Nanobody substitutions against an EVE domain-containing protein

The surface covered by this nanobody (VHH) was a patch of strands, loops and a short stretch of helix on an EVE domain-containing protein from the Terrabacteria group. All structures and outcomes were computed, and none was tested by experiment.

Target sequence: MAYWLMKTEPNEYSYDNLVNEGITVWDGISNALALKYLRTMKIGDTALIYHTGKERKIVGTAEIVSLPYPNPTLDDPKLLVIQVKVGNRICNPIHLKQIKQDEYFAGFDLVKLPRLSIVPVSVPYWQRLQEMANG

Starting nanobody: QVQLQESGGGLVQAGGSLRLSCAASGRTFGTLAMGWFRQAPGTEREFVAAIMLIFGNAYYADSVKGRFTISIDKAKNTVYLQMNSLKPEDTAVYYCAAKVGGFSSPSYNYWGQGTQVTVSS

The two are predicted to dock like this:
């Protein structure tokens, strides 16, 4: 099982939208590194959903429920999508500011690569984030 | 444009079963998901079940999980909702819906006219 962080602009698609729909296709990824990570995702992987913009916080989880596949609405086989199912809302969202202030995360790509929309989350980082979400 | 036609509603006794059908026609290319929603008088429309057209992954509202099954026959462009162990609280107008956009697009874009399901005690 692997852990991911996936970014969305909440004014375009929020975690509340995912809660109301239950399952959706995660599309719109064109960055080469993000697509590289997407290609490595497996069914059962967990994604942290991160709201960008003014919020800049981790708000909930989702489950990866398909392998990556070409976007059926486009003619470019390199533009991949994946299906995600709603997980659990995080009652105490984890703000980017908290992560940046914690030296434990100095090597975390959320901090180092702010434009990357799919970020791998190592097991140690996952465990620390879980501790922060609980309190 | 996607056009959706529900059928299979009716009156059934509690504990009984019904199978709803939703035939899709028109420009169905690009449809990513189909789903069922329901609305009882005096309430907001609520999600029931959805199925992704690629791989057939399905998701159910907690209130129907284990009792309802959504499925698709791609050759007929038809989605089904098998409703077992029906309860009076399942009474509602059931709407079929289709989603042509993903994460980066608006929610369900196309809706049928609805079919009445009435479950008597």
């Amino acid at each position: 099982m692997a852990y991911w962080l996936m970014k969305t602009e909440p004014n375009e698609y929020s975690y509340d939208n995912l809660v109301n729909e239950g399952i959706t296709v995660w599309d719109g990824i064109s960055n080469a590194l993000a697509l590289k990570y997407l290609r490595t995702m497996k069914i059962g992987d967990t994604a942290l959903i991160y709201h960008t913009g003014k919020e800049r916080k981790i708000v909930g989880t989702a489950e990866i429920v398909s392998l990556p596949y070409p976007n059926p609405t486009l003619d470019d086989p390199k533009l991949l999508v994946i299906q995600v199912k709603v997980g659990n809302r995080i009652c105490n969202p984890i703000h980017l500011k908290q992560i940046k202030q914690d030296e434990y995360f100095a090597g975390f790509d959320l901090v180092k690569l702010p434009r990357l929309s799919i970020v791998p989350v190592s097991v140690p980082y996952w465990q620390r984030l879980q501790e922060m979400a609980n309190g | 444009q996607v056009q959706l036609q529900e059928s299979g509603g009716g009156l059934v006794q509690a504990g009984g079963s019904l199978r709803l059908s939703c035939a899709a026609s028109g420009r169905t290319f690009g449809t990513l998901a189909m789903g069922w929603f329901r609305q009882a008088p005096g309430t907001e429309r609520e999600f029931v079940a959805a199925i992704m057209l690629i791989f057939g992954n399905a998701y159910y509202a907690d209130s129907v999980k284990g009792r309802f099954t959504i499925s698709i026959d791609k050759a007929k462009n038809t989605v089904y909702l098998q409703m077992n162990s029906l309860k009076p609280e399942d009474t509602a107008v059931y709407y079929c819906a289709a989603k042509v956009g993903g994460f980066s697009s608006p929610s369900y874009n196309y809706w049928g006219q609805g079919t009445q399901v009435t479950v008597s005690s």

Residues are numbered sequentially along each chain, not by an antibody scheme. Initially, the binder's CDR3 loop lay against target Glu21 and the Val25 to Asp27 segment, CDR2 reached Ile23, Val65 and Gln83, and CDR1 met Val25 and Pro72. Each step modified the best design so far, termed the reference, and was compared with it.

F29N+Y108H gave a much poorer predicted binder. Binder Phe29 (CDR1) and Tyr108 (CDR3) had only grazed target Pro72 and Glu21, respectively. The variant could not be placed reliably, and these marginal contacts did not explain so large a loss.

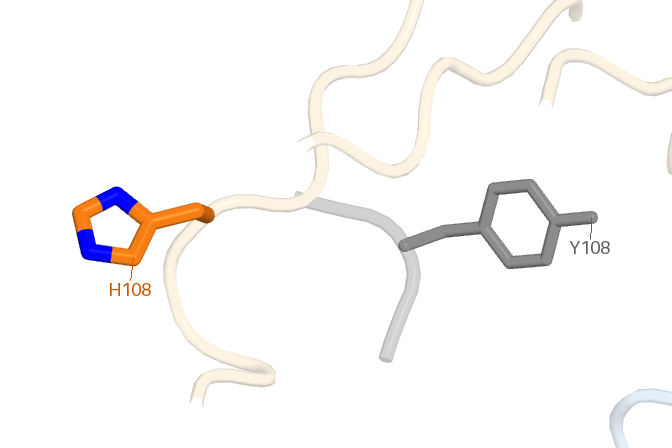
Y108H laid onto the earlier pose, with the old side chain gray and the new one orange; target residues, blue in the close-ups, are too distant to appear here. Here and below, any dashes link polar atoms that lie close in one sampled model; the description keeps to bonds found in a majority of the models.

With S107V, the modelled interface deteriorated sharply. Binder Ser107 in CDR3 had hydrogen-bonded to target Glu21, and the variant had no dependable pose. Valine probably fitted badly because it puts a branched, nonpolar group beside a carboxylate.

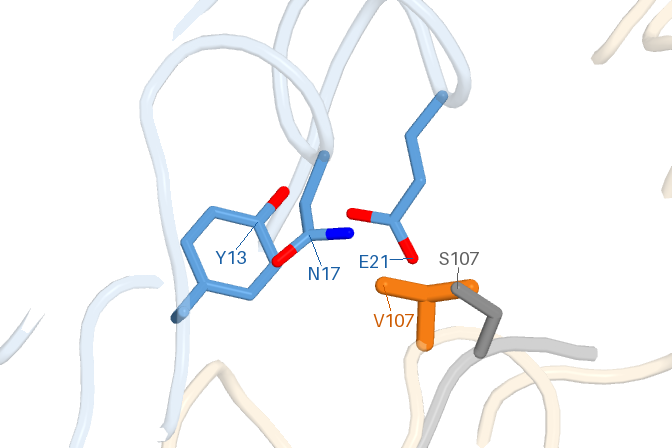
S107V with target Tyr13, Asn17 and Glu21.

Y59M+S107R produced a poorer predicted binder, again with an uncertain pose. It removed the serine hydroxyl together with the CDR2 ring that had rested on target Gly22, Ile23, Lys85 and Val86. Arginine could in principle pair with Glu21, but no such benefit was evident.

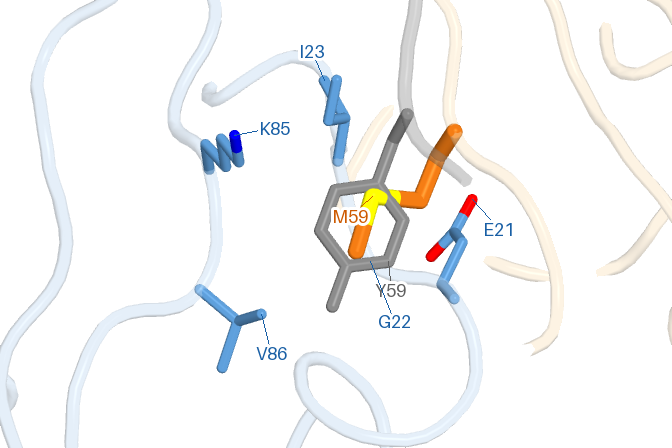
Y59M with target Gly22, Ile23, Lys85 and Val86.

The modelled interface deteriorated with F29A+N57Y. Binder Asn57 in CDR2 had hydrogen-bonded to target Gln83 and the Val65 backbone. Tyrosine may have been too bulky there, although no reliable pose emerged and the loss of Phe29 could also have contributed.

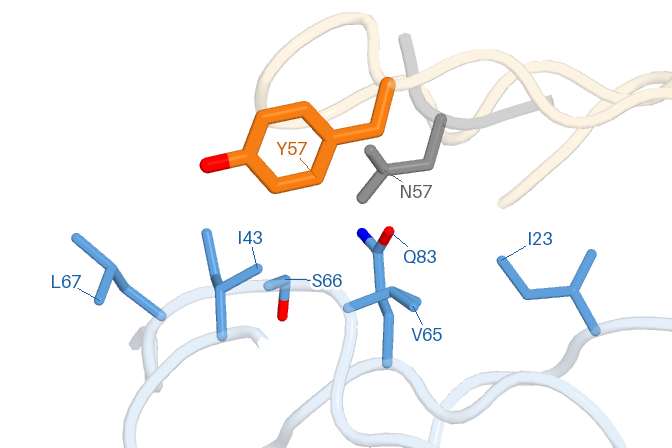
N57Y with target Val65, Ser66 and Gln83.

F103K yielded a better predicted binder and became the reference. Like phenylalanine, this CDR3 lysine lay against target Tyr13 and Trp26 and made backbone hydrogen bonds with Val25 and Asp27. It lost contact with Thr8 but added a side-chain hydrogen bond to the Asp27 backbone. Its hydrocarbon stem apparently stood in adequately for the ring.

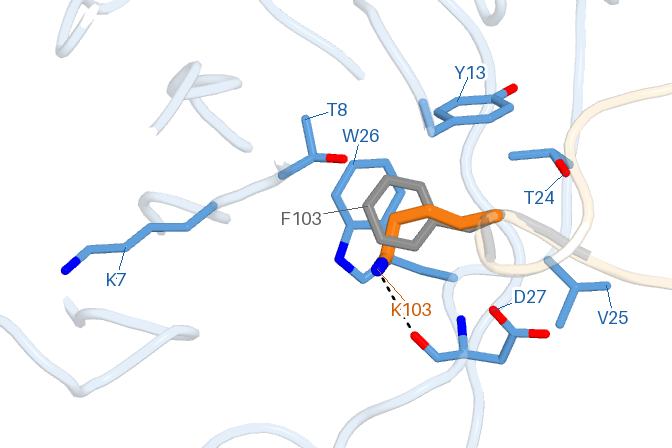
F103K with target Thr8, Tyr13, Val25, Trp26 and Asp27.

On this background, L32Y+K103I improved the modelled interface greatly, and both substitutions were kept. In CDR1, Leu32 had touched target Val25 and Pro72, whereas Tyr32 also reached Thr73 and hydrogen-bonded to Asp27 and Asn71. Ile103 gave up the lysine's extra hydrogen bond but preserved the backbone bonds and offered a nonpolar surface to Tyr13 and Trp26. Either substitution could have driven the gain.

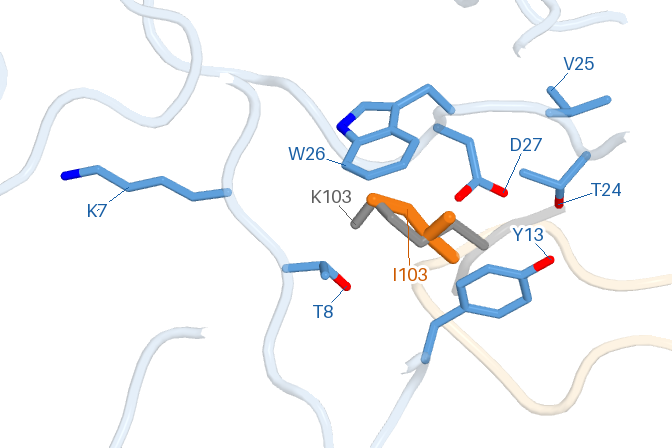
K103I with target Tyr13, Val25, Trp26 and Asp27.

F29S+I103K made a much poorer predicted binder. Lysine recovered its earlier contacts, binder Ser107 lost touch with target Tyr13, and neither residue at position 29 engaged the target steadily. Isoleucine may have suited the aromatic patch better, or Phe29 may have supported the shape of CDR1.

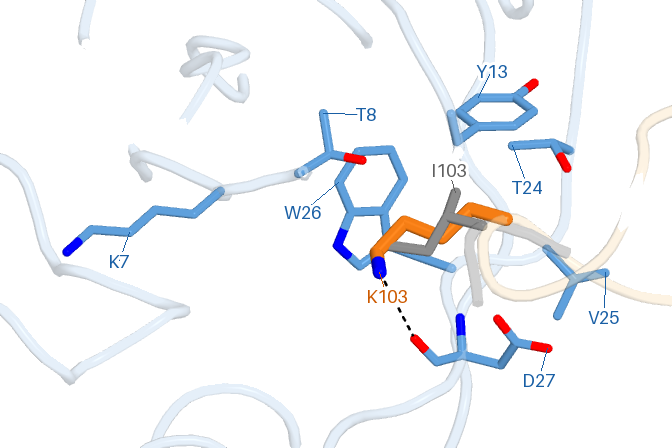
I103K with target Tyr13, Val25, Trp26 and Asp27.

The modelled interface improved with A50V+M52A+S107G, which became the reference. In CDR2, Val50 settled on target Gly22 and Ile23, where alanine had only brushed Ile23, while Ala52 gave up most of methionine's contact with Ile23 and Gln83. Gly107 bonded to Glu21 through its backbone. The pose shifted, and binder Tyr32 left target Asp27 and Asn71 for Thr24, Gln83 and a hydrogen bond to the Val25 backbone. The redistributed bulk may have allowed a closer fit.

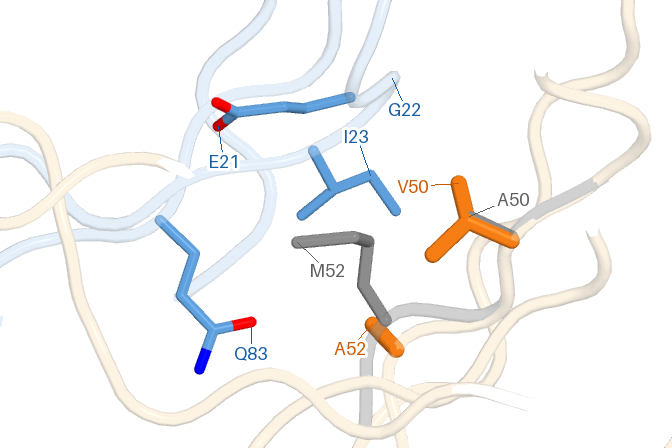
M52A+A50V with target Glu21, Gly22, Ile23 and Gln83, the old binder laid onto the new pose.

T31I+N57S gave a better predicted binder and was carried forward. Position 31 in CDR1 had no stable target contact before or after. Asn57 had by then lost its initial hydrogen bonds, and serine simply took its place against target Val65. Binder Phe55 gained contact with Leu67 while Lys99 lay less closely against Glu21, so the source of the gain was unclear.

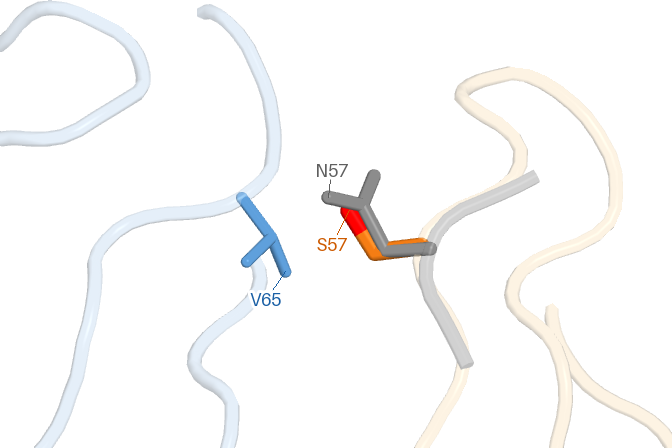
N57S with target Val65.

With A52V+F55M, the modelled interface deteriorated. Val52 made firmer contact with target Ile23, but Met55 retained only Ile43 from the Ile43, Ser66 and Leu67 patch that phenylalanine had covered. A flexible chain probably covered this surface less well than a flat ring. Binder Gly102 also lost its backbone bond to Asp27.

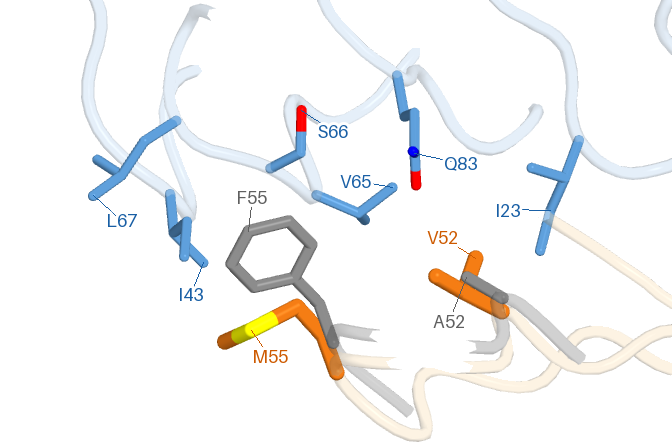
F55M+A52V with target Ile23, Ile43, Ser66 and Leu67.

S57G+G107E was a much poorer predicted binder. Gly57 no longer touched target Val65, and Glu107 lost the bond to Glu21, plausibly through repulsion between the carboxylates. Binder Phe47 and Val50 also came away from Gly22, and Tyr32 lost its bond to Val25.

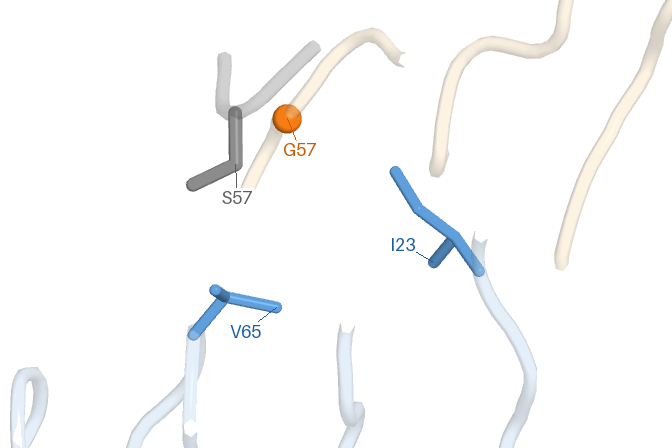
S57G with target Ile23 and Val65.

Y32W left the modelled interface about as good as before, and the reference stood. Tryptophan kept the contacts with target Thr24, Val25 and Gln83 and added Ile23, but lacked the hydrogen bond to the Val25 backbone. The larger ring may have offset that loss.

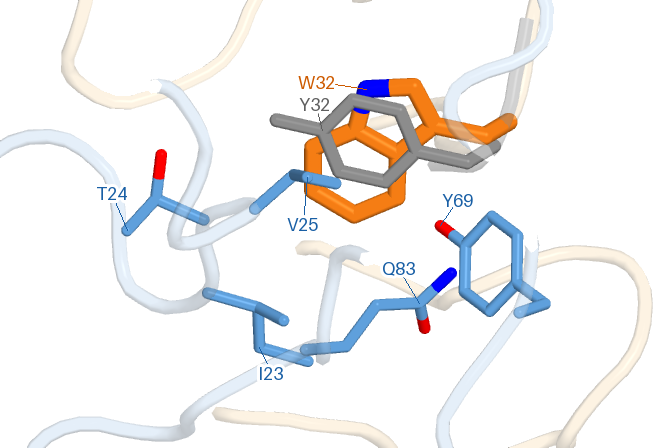
Y32W with target Ile23, Thr24, Val25 and Gln83.

Y32M+F55S resulted in a poorer predicted binder. Met32 touched target Val25 and Pro72 but lost Thr24, Gln83 and the hydrogen bond. Ser55 bonded to the Val65 backbone while abandoning Ile43, Ser66 and Leu67. The new polar contact apparently did not make up for removing both rings.

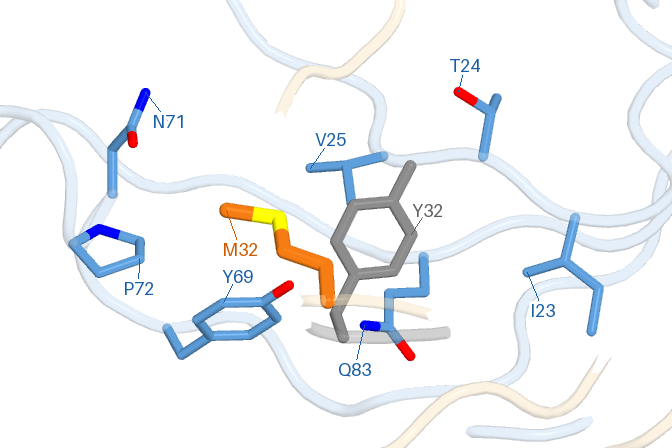
Y32M with target Thr24, Val25, Pro72 and Gln83.

The modelled interface deteriorated markedly with G101P+G102T in CDR3. Pro101 reached target Pro72, but Thr102 lost glycine's backbone bond to Asp27. Neighbouring Ile103 lost both its contact with Tyr13 and its backbone pairing with Val25. The glycines probably permitted a loop shape that these more restricted residues could not adopt.

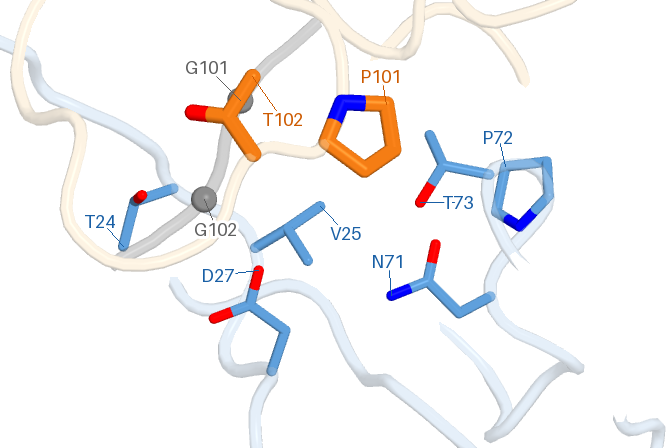
G101P+G102T with target Thr24, Val25, Asp27 and Pro72.

A58P+Y59W in CDR2 gave a much poorer predicted binder. Position 58 still only grazed target Lys85, and Trp59 met Gly22, Lys85 and Val86 as tyrosine had, so local contacts did not explain the result. Proline may have distorted the backbone, since binder Phe55 lost Leu67 and Gly102 lost its bond to Asp27.

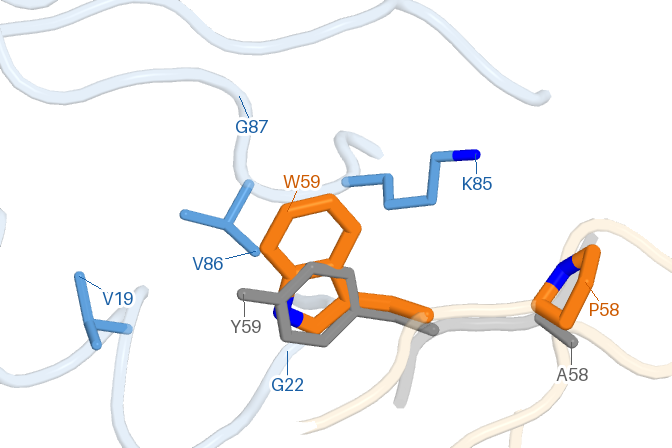
Y59W+A58P with target Gly22, Lys85 and Val86.

Under F55L+S57D, the modelled interface deteriorated steeply. Asp57 stayed against target Val65 and formed a salt bridge with Lys85, while Leu55 kept Ile43 but lost Ser66 and Leu67. The reduced coverage, or the cost of partly burying a charge, may have outweighed the new ion pair.

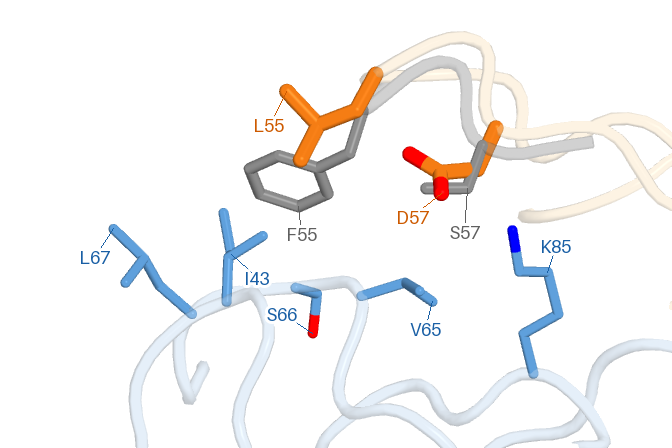
F55L+S57D with target Ile43, Val65, Ser66, Leu67 and Lys85.

The best design overall therefore carried T31I+L32Y+A50V+M52A+N57S+F103I+S107G. It was a far better predicted binder than the starting nanobody, and its interface was modelled with confidence.

Final nanobody: QVQLQESGGGLVQAGGSLRLSCAASGRTFGIYAMGWFRQAPGTEREFVAVIALIFGSAYYADSVKGRFTISIDKAKNTVYLQMNSLKPEDTAVYYCAAKVGGISSPGYNYWGQGTQVTVSS

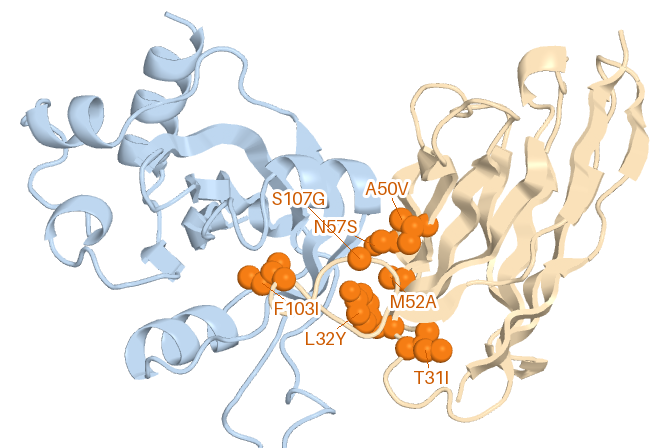
The final complex, with the target pale blue, the binder pale orange and side chains that differ from the start shown as orange spheres.

The predictions favored a CDR3 whose backbone bonded to target Val25 and Asp27, with glycines at binder positions 101 and 102, nonpolar Ile103 against Tyr13 and Trp26, and Ser104 also bonding to Asp27. Target Glu21 was held by a salt bridge from Lys99, by Tyr108 and by a small residue, glycine or serine, at 107. Elsewhere, the models favored tyrosine or tryptophan at 32 over target Thr24, Val25 and Gln83, phenylalanine at 55 over Ile43, Ser66 and Leu67, and small, neutral Ser57 beside Val65. Framework Phe47, Val50 and Tyr59 surrounded target Gly22, with little bulk needed at 52.

The predictions argued against larger side chains at 107, restricting the CDR3 glycines, proline at 58, and removing the rings at 29 or 55. Apart from valine at 107, these were tried only alongside other substitutions, so their individual costs remained uncertain.